The target is a four-helix bundle copper-binding protein from Nonomuraea glycinis. Its site is a mostly helical surface, where small and nonpolar side chains are bordered by charged ones and a short loop.

Target sequence: MQLREMLRTEQRPERALVAHTVRMLFDCAQACTACASACLSEERITALRKSIKNSLDCADLCEATARMLSQGGAYDVDLIRAQIRTCTEVCVRSAEECERRGRGPACVEAAHRCVESCQALLAELG

Starting minibinder, 65 residues: MSAEEEYAFRQKVRRFARRVFQELDRGEDVDEEVIERIFRETFKNSKTYERAKKYFKKMKKLYRR

The two are predicted to dock like this:
């Protein structure tokens, strides 16, 4: 086994944590999609423009991150860390926007679980 | 309903939301007629259309304050 291959093997995060994080990311994407849908069902959707965009961005980023983490055998630890950090930030902003409006407690809960799992994964990735 | 069908439906929901957002972002007055047009263009087939109506009604109720 070449040194490069050996070093890459040693930087693998716990499989259970990765699987859990993927589930939380997909759950968050579904919750953000639901949140955007609820915003679009209001009579005054012009006032919800920022909330709609935040929810859509969060759903897209969570889904993309979940798909990246689900790929077998492919990793670039620096890239994955950067993606998870960005995804975590978007989830926090989405939750803050939902809290500010007083709407979407399920979205806030899904985002918080997702952030917790992403932060745990980041800590394990070093 | 299969995971693939659920995923495809959620993608259509997000596409609809983006199109409405684009109208809002341009500063246009987005009335019921514009929203209905975009809805029909997004959920073309009658089965998907009825599912989307139910989904949006459910989400409105679930996420109300």
């Amino acid at each position: 086994m070449q040194l490069r291959e050996m070093l890459r093997t040693e930087q693998r995060p716990e499989r259970a944590l990765v699987a859990h994080t993927v589930r939380m990311l997909f759950d968050c994407a579904q919750a953000c999609t639901a949140c955007a849908s609820a915003c679009l069902s209001e009579e005054r959707i012009t006032a919800l423009r920022k909330s709609i965009k935040n929810s859509l961005d969060c759903a897209d980023l969570c889904e993309a991150t979940a798909r990246m983490l689900s790929q077998g055998g492919a990793y670039d630890v620096d890239l994955i860390r950067a993606q998870i950090r960005t995804c975590t930030e978007v989830c926090v902003r989405s939750a803050e926007e939902c809290e500010r409006r007083g709407r979407g407690p399920a979205c806030v809960e899904a985002a918080h679980r997702c952030v917790e799992s992403c932060q745990a994964l980041l800590a394990e990735l070093g | 309903m299969s995971a693939e069908e659920e995923y495809a439906f959620r993608q259509k929901v997000r596409r609809f939301a983006r199109r409405v957002f684009q109208e809002l972002d341009r500063g246009e007055d987005v009335d019921e007629e514009v929203i209905e047009r975009i809805f029909r263009e997004t959920f073309k087939n009658s089965k998907t259309y009825e599912r989307a109506k139910k989904y949006f009604k459910k989400m409105k109720k679930l996420y109300r304050r």

Binder helix 1 runs from target Q30 and E63, across L40 and L56, to I45 and R49. Binder helix 3 covers target A34 to S41 and reaches the loop around G104. Every structure and outcome here reflects a computed view of the interface, not a laboratory measurement.

The first design, Y7A with K58E, is predicted to leave binding about the same. Binder Y7 gives up its hydrogen bond and packing with target E63, which suggests they are dispensable, and position 58 has no lasting contact either way. The starting sequence remains the baseline.

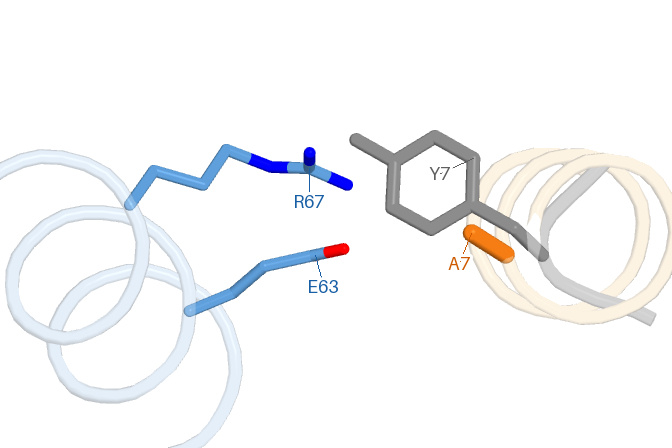
Y7A near target E63 and R67, with the old side chain gray, the new one orange and target residues blue. Only one of the repeated predictions is pictured each time, with dashes for its possible hydrogen bonds; the description keeps to bonds found in a majority of the models.

R14L with R65F is predicted to impair binding. Leucine finds nonpolar contacts on target A36 and I52 but cannot replace arginine's salt bridges to D60 and E63. Binder F65 loses touch with the target, and the binder sits differently. Lost charge pairing is a plausible cause, though neither change is isolated.

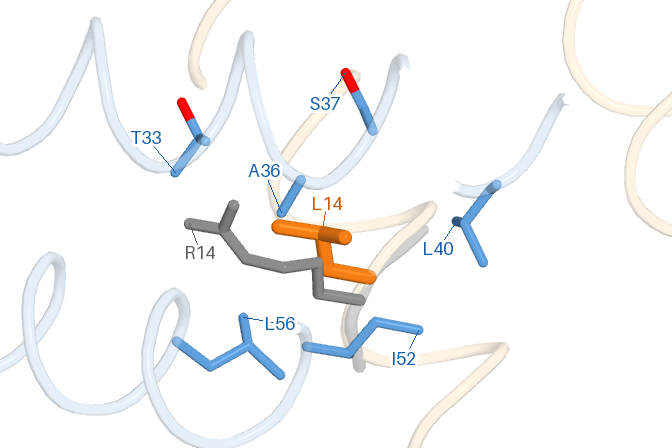
R14L near target T33, A36, I52 and L56, with the old binder laid onto the new pose.

Together, Y7Q, R14K, R18E and Y63D are predicted to impair binding. As the pose shifts, binder K14 keeps a salt bridge to target D60 but not to E63, E18 loses the bridge to D60, and binder D63 leaves the patch around target A34. A new hydrogen bond from binder Q7 to target R67 apparently does not compensate.

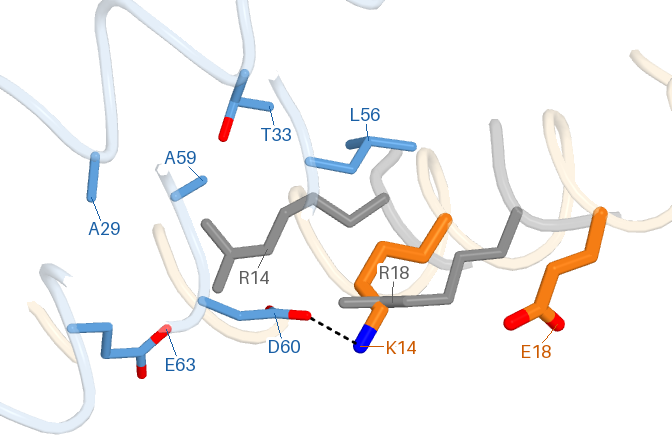
R14K and R18E beside target L56, D60 and E63.

For Q11Y, A17N, L24M and Y55R, the prediction is impaired binding. Binder N17 gains hydrogen bonds to target S37 and the T33 backbone, but Y11 loses the one to target E63 and R55 only grazes S37. Binder M24 trades target T46 for L40. The pose also shifts, leaving the cause unclear.

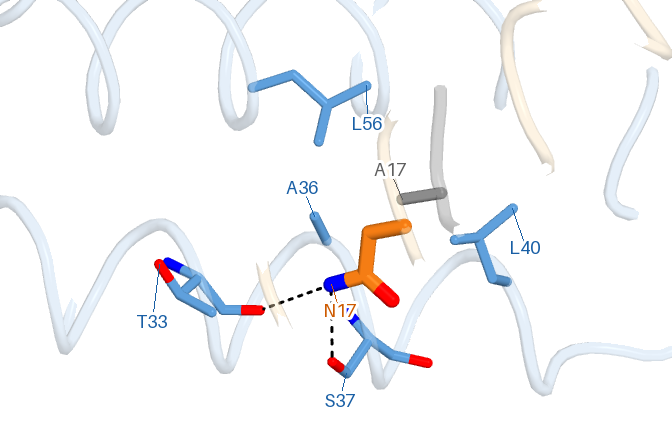
A17N among target T33, S37 and L40.

The combination of R14K, D25E, E32K and R64G is predicted to improve binding, and becomes the baseline. Binder K14 keeps the salt bridges to target D60 and E63, and E25 keeps the one to R49. Binder K32 stays off the target and G64 only brushes it, while neighbouring Y63 gains target C107. Glycine may help the binder's end settle, but no single change can be credited.

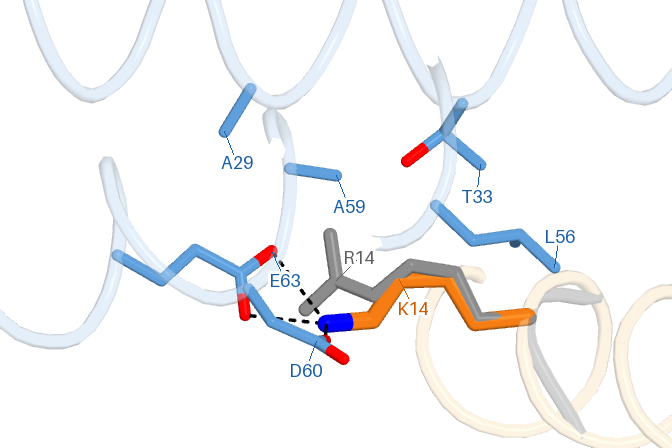
R14K beside target T33, D60 and E63.

A design with Y7R, L24I, F56I and R65H is predicted to impair binding. Binder R7 lies near target R67, where like charges may repel. Binder I56 has little hold on target S37, and H65 loses a hydrogen bond to the target R101 backbone. Binder I24 keeps all of leucine's partners, making it a less obvious suspect.

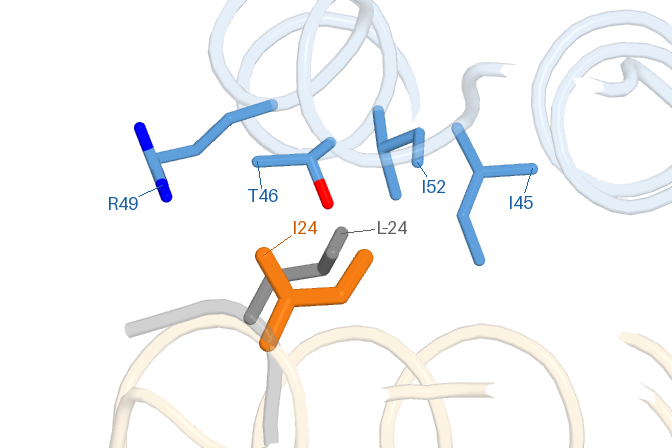
L24I against target I45, T46 and R49.

Pairing F56M with M59S is predicted to improve binding, and both join the baseline. Binder M56 still rests against target S37, and S59 keeps A34. Binder Y55 now meets target A34 and hydrogen-bonds to its backbone, while Y63 gains target A31. Slimmer side chains may let helix 3 fit better against these small residues.

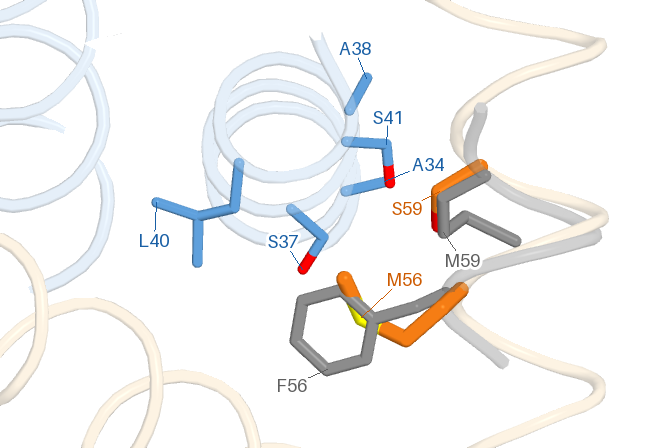
M59S and F56M along target A34, S37 and A38.

A17Y, R18K, E25D and R65Q are predicted to impair binding severely. Binder Y17 makes new contacts with target A36, S37, L40 and I52, yet K18 loses target D60, and binder Q11 and V13 lose their partners. The large ring may be displacing helix 1. Binder D25 keeps its salt bridge, but Q65 loses the hydrogen bond to target R101.

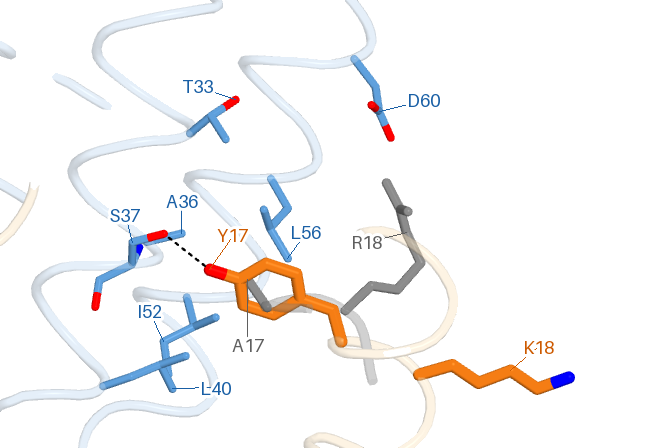
A17Y and R18K near target S37, L40, L56 and D60.

With R10M, R18Y, L24K and K32R, predicted binding is greatly impaired. Binder K24 brings a charge against nonpolar target I45 and loses T46, while Y18 reduces the salt bridge with target D60 to a hydrogen bond. Either could be costly. Binder M10 keeps target Q30, and R32 remains outside the interface.

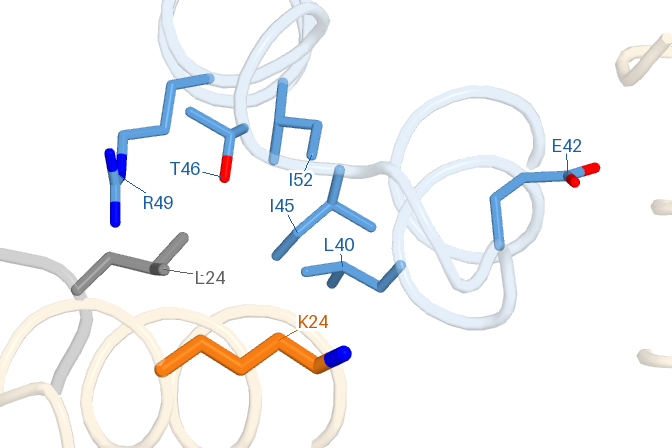
L24K beside target I45, T46 and R49.

F9V plus R65N is predicted to impair binding. Binder position 9 has no stable target contact in either form, while N65 merely skims the target loop and loses the hydrogen bond to the R101 backbone. Binder R65 thus seems useful despite the nearby like charge, although an indirect effect of F9V is possible.

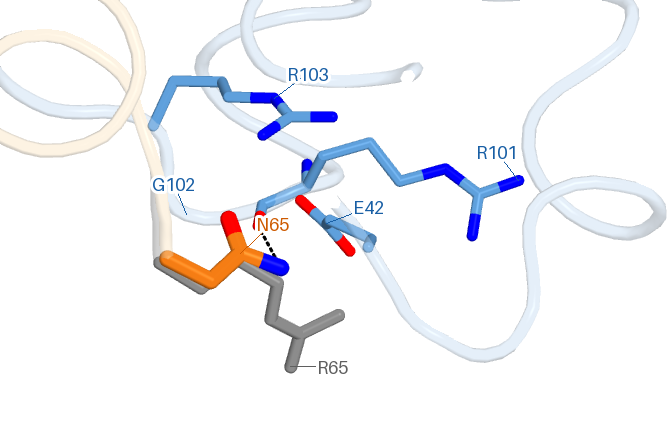
R65N near target E42, R101, G102 and R103.

Combining R10E, R18F, F21L and Y63E leaves predicted binding essentially unchanged, so the baseline stays. Binder E10 and L21 retain their positions' partners, while F18 forfeits the salt bridge to target D60. Binder E63 hydrogen-bonds to the backbone of target G104, A106 and C107, whereas aspartate there was disengaged. Gains and losses may cancel.

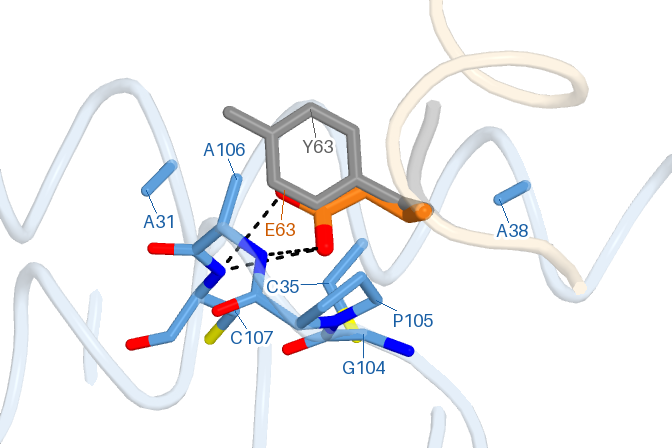
Y63E beside target C35, G104, A106 and C107.

The set A17L, M56H, K60P and L62Y is predicted to impair binding sharply. Binder L17 adds contacts with target A36, S37 and L40 but, like tyrosine, may be too bulky. Binder P60 loses target S41, and proline tends to disrupt helices, consistent with S59 and Y63 losing contacts too. New interactions from binder H56 and Y62 do not rescue the design.

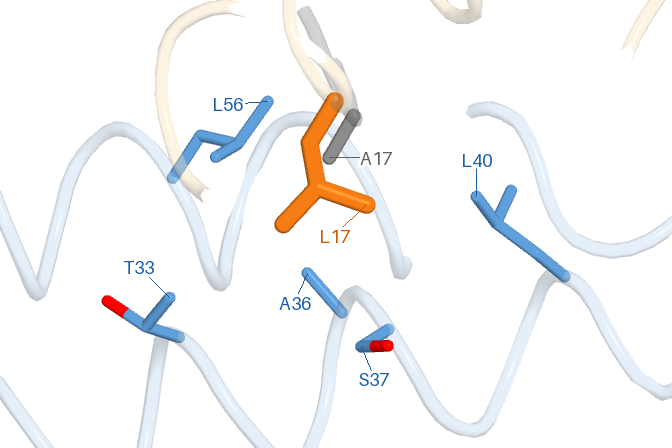
A17L among target A36, S37, L40 and L56.

F16Q and F21Y make little difference to predicted binding and are not kept. Binder Q16 still leans on target L40, and Y21 still lies against R49, I52 and K53. Neither position appears to need phenylalanine specifically.

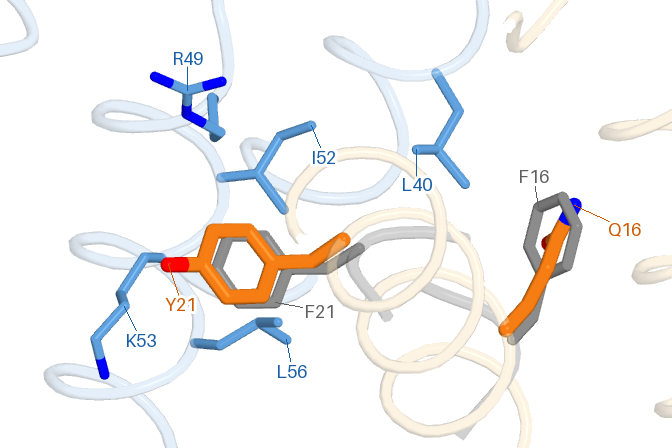
F21Y and F16Q with target L40, R49, I52 and K53.

Predicted binding holds level with V13I and T42V, and the baseline stands. Binder I13 meets target T33 as valine does, and binder position 42 stays clear of the target.

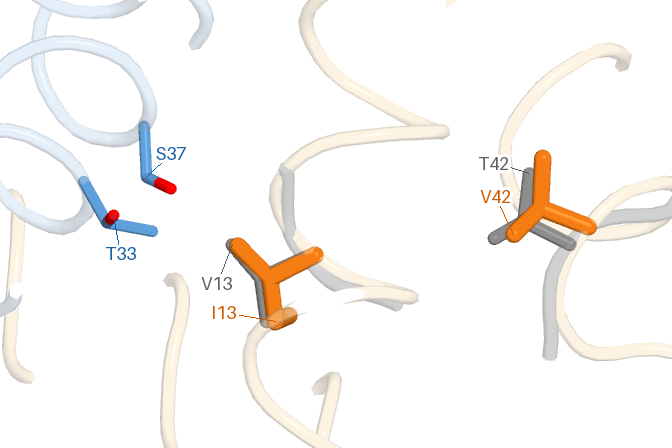
V13I and T42V, with target T33 and S37.

R10S with A17N is predicted to preserve binding, and neither is carried forward. Binder S10 lets go of target Q30, while N17 again hydrogen-bonds to target S37 and the T33 backbone. Asparagine can therefore be accommodated, which suggests its earlier setback involved the accompanying changes or the different baseline.

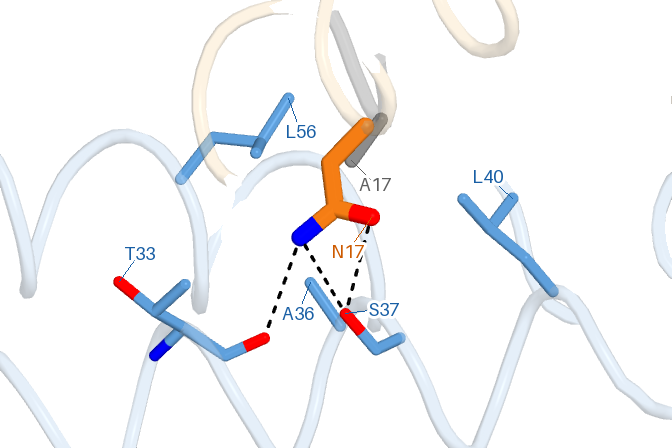
A17N beside target T33, A36, S37 and L40.

Under F16A and E25S, predicted binding is about the same, and the baseline is retained. Binder A16 leaves target L40 and S25 loses the salt bridge to R49. Binder F39 and L24 pick up contacts with those respective residues, perhaps covering the losses.

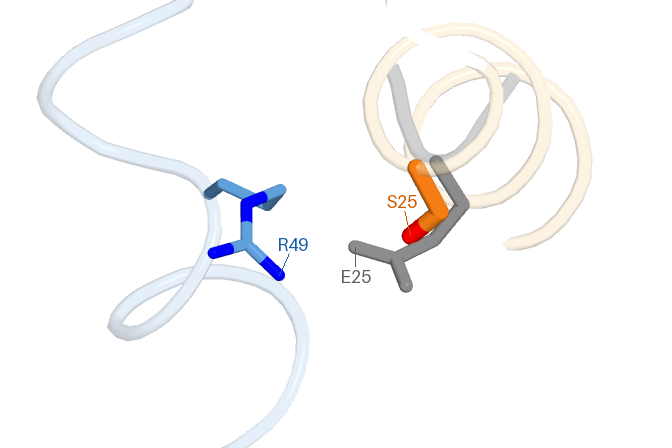
E25S next to target R49.

The best design overall carries R14K, D25E, E32K, F56M, M59S and R64G. It is predicted to bind far better than the start, with a confidently modelled interface.

Final sequence: MSAEEEYAFRQKVKRFARRVFQELERGEDVDKEVIERIFRETFKNSKTYERAKKYMKKSKKLYGR

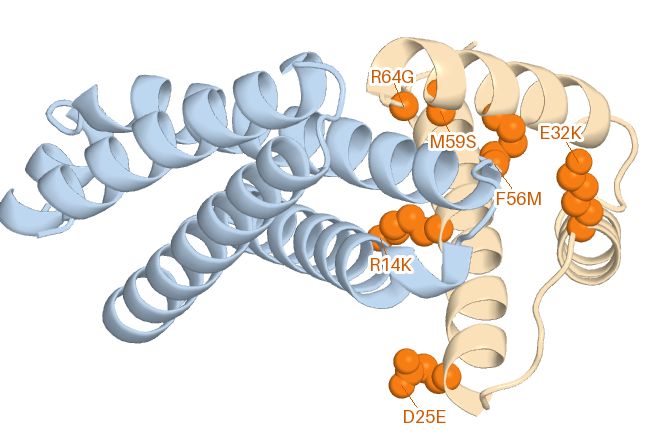
The final complex, with the target pale blue, the binder pale orange and side chains that differ from the start as orange spheres.

On binder helix 1, the predictions favor a positive residue at 14 bridging target D60 and E63, a compact residue at 17, and nonpolar contact from V20, F21 and L24 across target L40 to K53. Position 21 also accepts leucine or tyrosine. On helix 3, they favor M56 and S59 together, with Y55 and Y63 covering the area around target A34. Binder L24 and R65 are worth keeping, since every design replacing either fares worse, though always with other changes present. Binder positions 7, 10, 16 and 25 look more forgiving.

The predictions argue against leucine at binder position 14, bulk at 17, lysine at 24, proline in helix 3 and a positive charge beside target R67, each inferred from combined changes. They favor a good fit of both helices over extra contacts from any one side chain.